The target is an Hpt domain-containing protein from Vibrionaceae.

Target sequence: MPELIQFYIIESKERVGIISKAEKEKDFQTLEFETHTLGSSALTLGNIALSAISREIELHCMQQQFDEALEKSALLPDIASKSFSALETRNAQGFTK

Starting nanobody, numbered sequentially along its chain: EVQLLESGGGEVQPGGSLRLSCAASGFTDRRALMSWYRQAPGKQREWVSVISYQGHSLYAESVKGRFTISRDNAKNTLYLQMSSLRAEDTAVYYCAKIDRVGVMYYPSYWGQGTLVTVKP

All structures and binding outcomes described here are computed, and none is measured.

## Mutant 1

The binder changes p.Ser35Lys/p.Tyr53Arg replace residues that graze target Phe7 and Glu14, respectively. Predicted binding is greatly reduced relative to the starting design, which remains the current lead. No reliable pose emerges. A charged lysine may fit poorly beside the phenyl ring, but either change could be responsible.

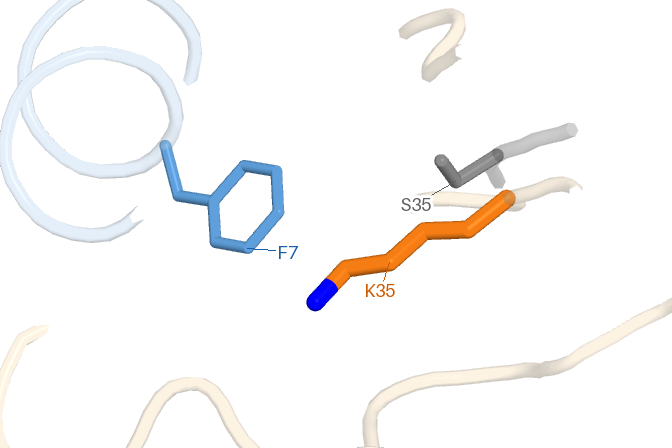
The p.Ser35Lys change beside target Phe7, with the old side chain gray, the new one orange and the target blue. Each close-up shows one of several predicted models, with close polar atoms joined by dashes; the text counts only contacts that most of the models share.

## Mutant 2

In p.Ile98Tyr/p.Arg100Asp, two CDR3 residues change. Binder Ile98 rests against target Phe7, while Arg100 forms a salt bridge with target Glu11, hydrogen-bonds to Ser41 and lies near the like-charged Arg15. The modelled interface deteriorates sharply, leaving the binder's position uncertain. Repulsion between aspartate and Glu11 is plausible, as is crowding by tyrosine.

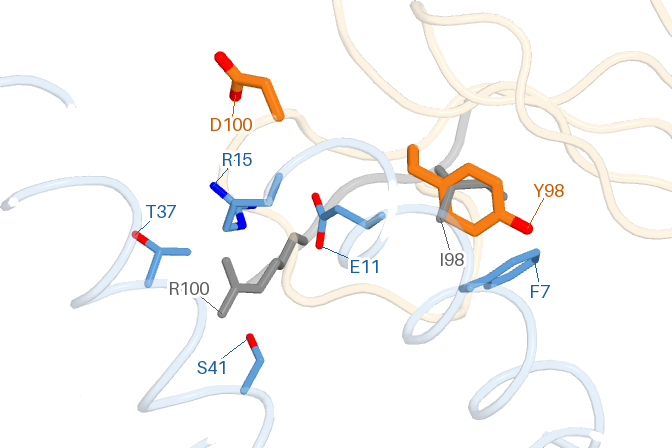
The p.Ile98Tyr/p.Arg100Asp changes overlaid on the earlier pose, near target Phe7, Glu11, Arg15 and Ser41.

## Mutant 3

The single change p.Arg100Trp replaces the same partner of target Glu11 and Ser41. The predicted effect is negative. The mutant cannot be placed confidently, but a bulky, neutral ring probably suits this polar patch less well than arginine.

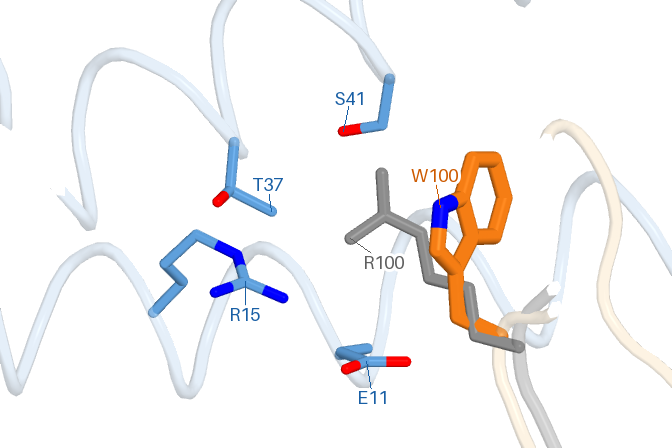
The p.Arg100Trp change with target Glu11, Arg15, Thr37 and Ser41.

## Mutant 4

With p.His56Arg/p.Val103Gly, the binder exchanges a CDR2 histidine lying against target Ile10, Lys13 and Glu14, and a CDR3 valine touching Thr44. Predicted binding is improved, and this mutant becomes the current lead.

The new arginine retains the Ile10 and Lys13 contacts. Glycine touches little, but its neighbours engage target Thr44, Gly102 through a backbone hydrogen bond and Met104 through packing. Meanwhile, binder Val50 loses target Ile10, and binder Arg100 loses its salt bridge. Glycine may let the loop settle against the helix, although neither change is tested alone.

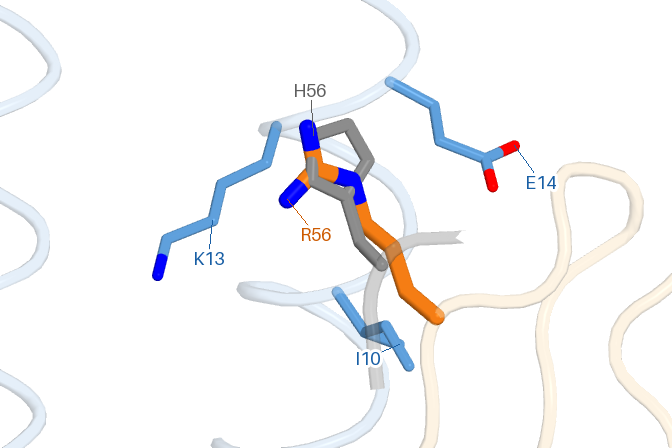
The p.His56Arg change with target Ile10, Lys13 and Glu14.

## Mutant 5

The CDR1 pair p.Leu33Ile/p.Ser35Asn alters a leucine contacting target Phe7, Ile10 and Glu11, and a serine at the edge of Phe7. The mutant is predicted to bind more weakly than the current lead. Both new residues contact only Phe7, suggesting that branched isoleucine cannot match leucine's reach, though asparagine may also contribute.

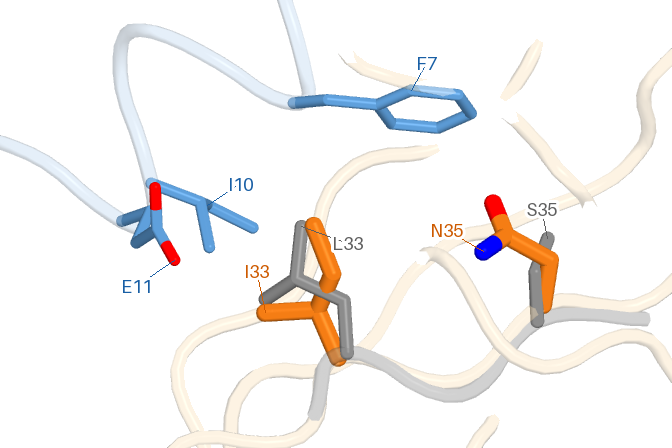
The p.Leu33Ile/p.Ser35Asn changes with target Phe7, Ile10 and Glu11.

## Mutant 6

In p.Arg100Gln/p.Gly103Glu, the outgoing arginine touches target Thr37 and hydrogen-bonds to Ser41, while the glycine skims Ser40, Ser41, Thr44 and Leu45. The predicted effect is strongly negative, with no dependable pose. Lost arginine contacts and added charge close to the helix are both possible causes.

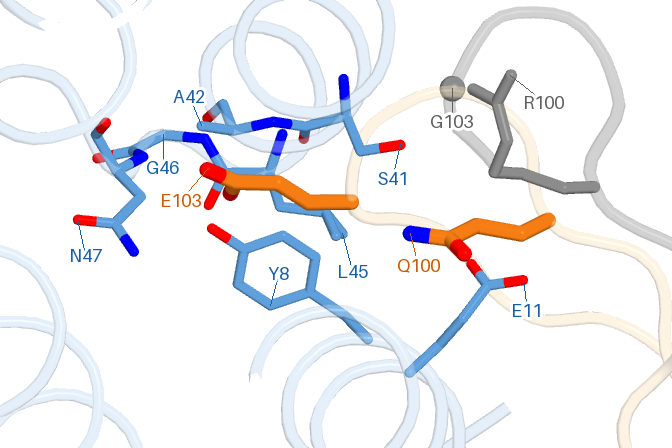
The p.Arg100Gln/p.Gly103Glu changes overlaid on the earlier pose, near target Glu11, Ser41 and Leu45.

## Mutant 7

The change p.Leu58Ser shortens a CDR2 side chain lying against target Gln6 and Ile10. The modelled interface improves, and the change joins the current lead. Serine keeps both contacts and adds a hydrogen bond to Gln6. This polar match may outweigh two losses: binder Leu33's contact with target Ile10, and binder Gly102's bond to target Thr44.

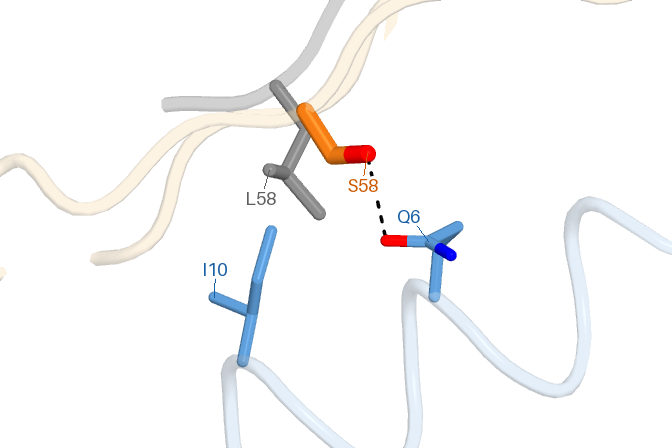
The p.Leu58Ser change with target Gln6 and Ile10.

## Mutant 8

The pair p.Ser57Asp/p.Tyr105Arg replaces a serine that brushes target Ile10 and a CDR3 tyrosine that covers Leu4, Phe7, Tyr8 and Glu11, hydrogen-bonding to the last. Predicted binding is severely reduced. No pose is trustworthy, but exchanging an aromatic ring for a charge on this largely hydrophobic patch seems the likelier cause.

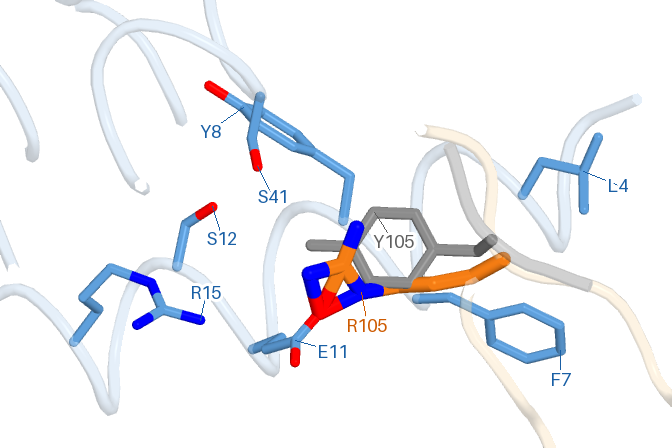
The p.Tyr105Arg change near target Leu4, Phe7, Tyr8 and Glu11.

## Mutant 9

Here p.Gly103Glu appears alone, at the glycine skimming target Ser40, Ser41, Thr44 and Leu45. The mutant is predicted to bind far more weakly. Glutamate contacts Ser40 and Thr44 and hydrogen-bonds to Ser41, but binder Met104 loses target Leu4 and Thr44, and binder Leu33 loses target Glu11. The added side chain appears to gain its contacts by displacing more useful ones.

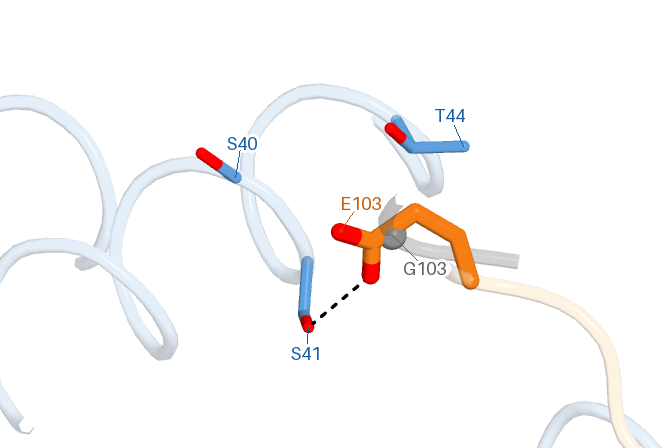
The p.Gly103Glu change with target Ser40, Ser41 and Thr44.

## Mutant 10

In p.Arg56Pro/p.Ser57Met, the outgoing arginine touches target Lys13 and the serine scarcely reaches Ile10. Predicted binding is essentially unchanged, so the current lead stays. Proline rests on Ile10, which methionine only grazes. Target Glu14 gains a salt bridge from binder Arg31 and a backbone hydrogen bond from binder Tyr53, perhaps offsetting the lost Lys13 contact.

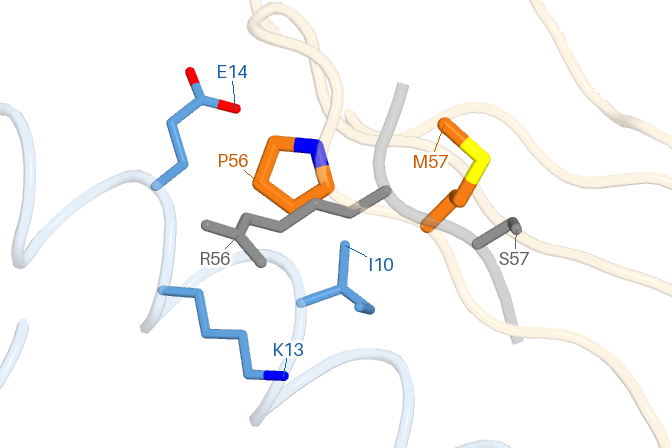
The p.Arg56Pro/p.Ser57Met changes with target Ile10, Lys13 and Glu14.

## Mutant 11

The changes p.Leu33Asp/p.Met104Val affect a leucine against target Phe7 and Glu11, and a methionine spanning Leu4 and Thr44. The modelled interface deteriorates greatly, and no arrangement is convincing. Aspartate probably suits neither the ring nor the nearby acid, and valine may be too short to replace methionine.

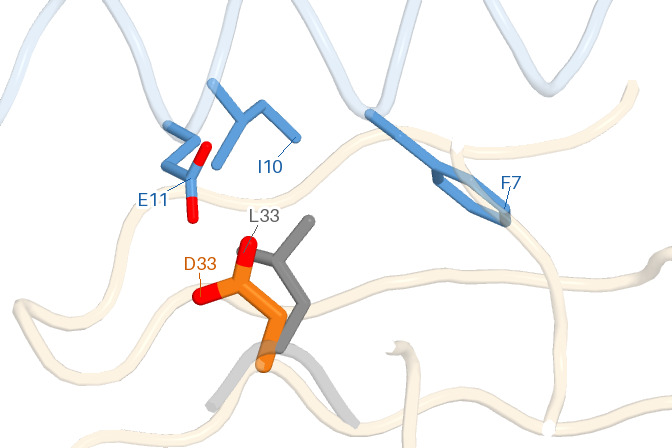
The p.Leu33Asp change overlaid on the earlier pose, with target Phe7, Ile10 and Glu11.

## Mutant 12

Both residues replaced in p.Leu33Gly/p.Ile98Leu press against target Phe7, and the leucine also meets Glu11. The predicted effect is large and negative. Binder Leu98 keeps the ring contact, but Gly33 nearly loses it and framework Trp47 loses its packing there. Binder Gln54's backbone bond to target Glu14 and binder Arg56's contact with target Lys13 also disappear. New CDR3 contacts with target Ser41 and Leu45 apparently cannot compensate for looser packing around Phe7.

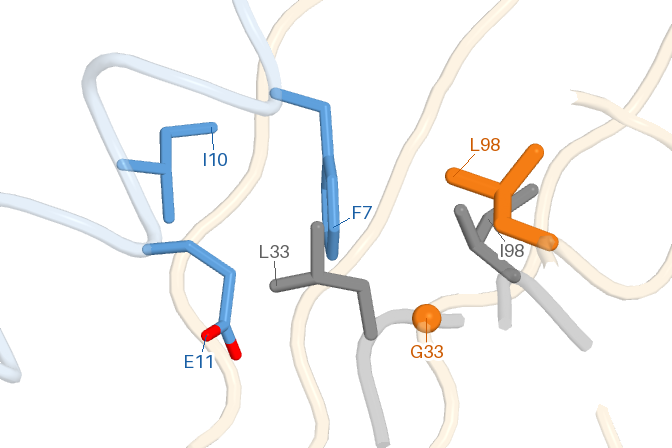
The p.Leu33Gly/p.Ile98Leu changes with target Phe7, Ile10 and Glu11.

## Mutant 13

With p.Gln54Asn/p.Tyr105Gly, the binder shortens a glutamine that touches target Glu14 and bonds to it through the backbone, and removes the ring covering Leu4, Phe7, Tyr8 and Glu11. Predicted binding is sharply reduced, without a reliable pose. As in mutant 8, loss of the tyrosine is a likely cause, but it is not isolated.

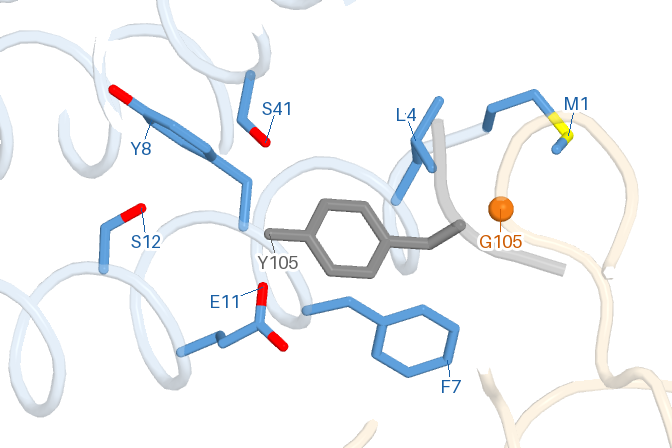
The p.Tyr105Gly change overlaid on the earlier pose, near target Leu4, Phe7, Tyr8 and Glu11.

## Mutant 14

The pair p.Arg56Tyr/p.Ser57Tyr again replaces the arginine on target Lys13 and the serine near Ile10. This mutant is predicted to bind more tightly and becomes the current lead. Binder Tyr56 spans target Ile10, Lys13 and Glu14, whereas Tyr57 remains peripheral. Binder Arg31 and Tyr53 engage Glu14 as in mutant 10. Since those bonds brought no net gain there, the ring's broad coverage may explain the difference.

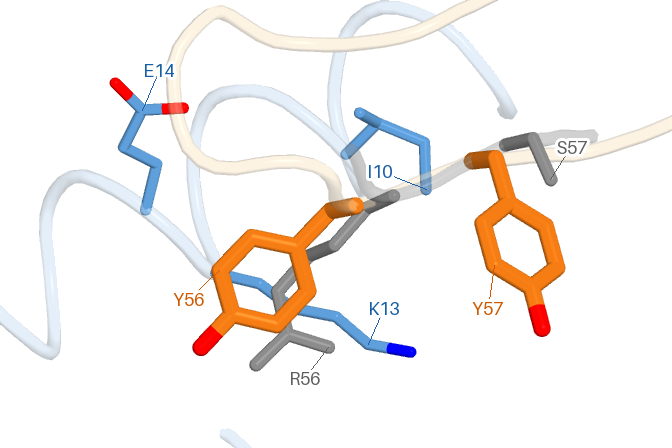
The p.Arg56Tyr/p.Ser57Tyr changes with target Ile10, Lys13 and Glu14.

## Mutant 15

The change p.Val50Phe enlarges a CDR2 residue in contact with target Phe7. The modelled interface deteriorates severely, and its geometry becomes uncertain. With other binder side chains already surrounding Phe7, there is probably no room for another ring.

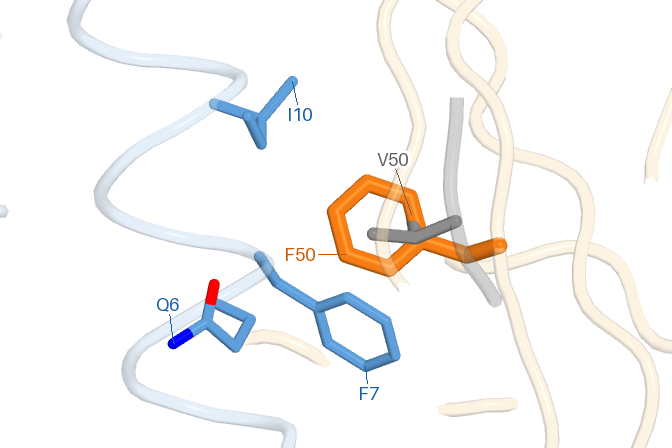
The p.Val50Phe change with target Gln6, Phe7 and Ile10.

## Mutant 16

In p.Tyr56Glu, an acid replaces the ring across target Ile10, Lys13 and Glu14. Predicted binding is reduced. Glutamate retains only Ile10, and binder Tyr53 loses its backbone bond to Glu14. This supports a role for the tyrosine's coverage, with repulsion from Glu14 a possible further cost.

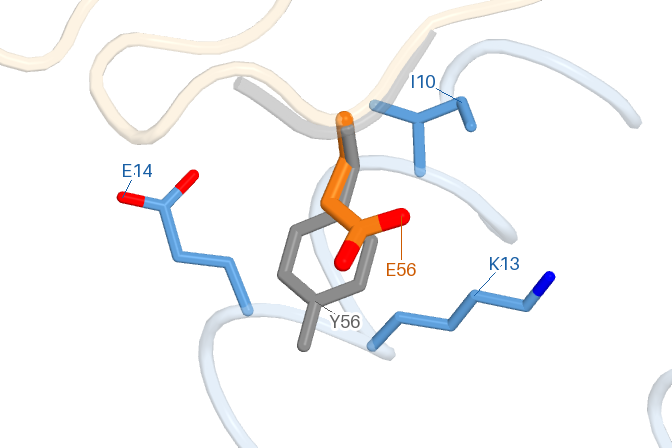
The p.Tyr56Glu change with target Ile10, Lys13 and Glu14.

## Mutant 17

The change p.Arg100Tyr removes an arginine that, in the current lead, again pairs with target Glu11 and hydrogen-bonds to Ser41 and the Thr37 backbone. The predicted effect is negative. Tyrosine merely brushes Ser41, binder Met104 loses target Thr44, and binder Arg31 switches from target Glu14 to Glu34, approaching the like-charged Arg15. As with tryptophan, a ring seems unable to reproduce arginine's polar network.

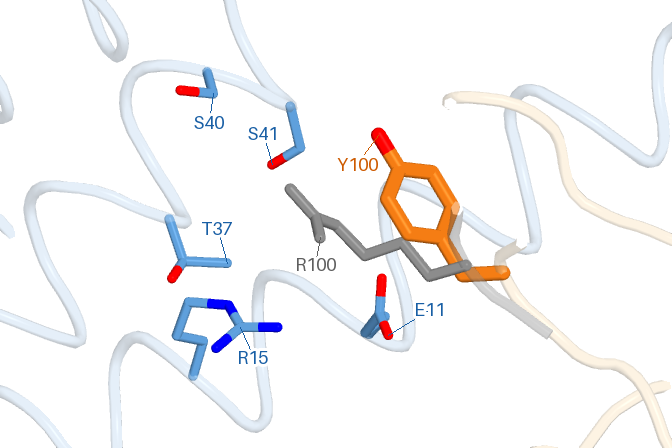
The p.Arg100Tyr change near target Glu11, Arg15, Thr37 and Ser41.

## What the predictions favor

The best design overall is mutant 14, carrying p.His56Tyr/p.Ser57Tyr/p.Leu58Ser/p.Val103Gly. Its predicted binding is greatly improved over the start, and its interface is modelled with moderate confidence.

Final sequence: EVQLLESGGGEVQPGGSLRLSCAASGFTDRRALMSWYRQAPGKQREWVSVISYQGYYSYAESVKGRFTISRDNAKNTLYLQMSSLRAEDTAVYYCAKIDRVGGMYYPSYWGQGTLVTVKP

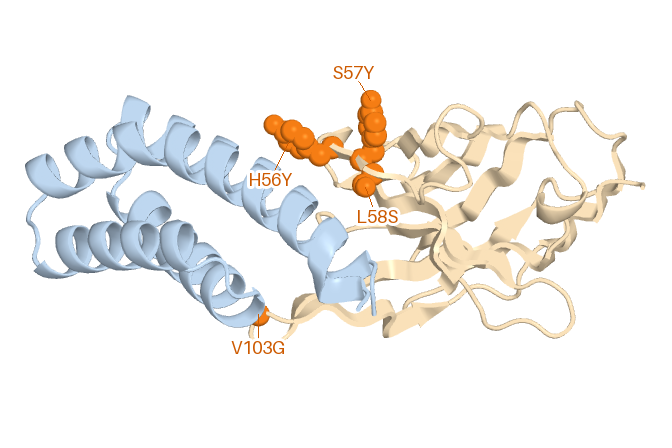
The final complex, with the target pale blue, the binder pale orange and side chains differing from the start as orange spheres.

The predictions favor a snug hydrophobic enclosure of target Phe7, built from binder Leu33, Trp47, Val50, Ile98 and Tyr105, with Met104 extending it to target Leu4 and Thr44. Polar partners surround this core: binder Tyr37 for target Glu3, a small hydrogen-bonding residue at 58 for Gln6, and arginine at 100 for Glu11 and Ser41. Target Glu14 is met by binder Arg31 and residues 52 to 54. Binder position 56 tolerates several side chains but appears best served by a broad aromatic one, while glycine seems to suit 103.

The models disfavor a large ring at binder position 50, aromatic residues at 100, and glutamate at 56 or 103. Replacing Leu33 or Tyr105 also appears costly, although that evidence comes entirely from paired changes.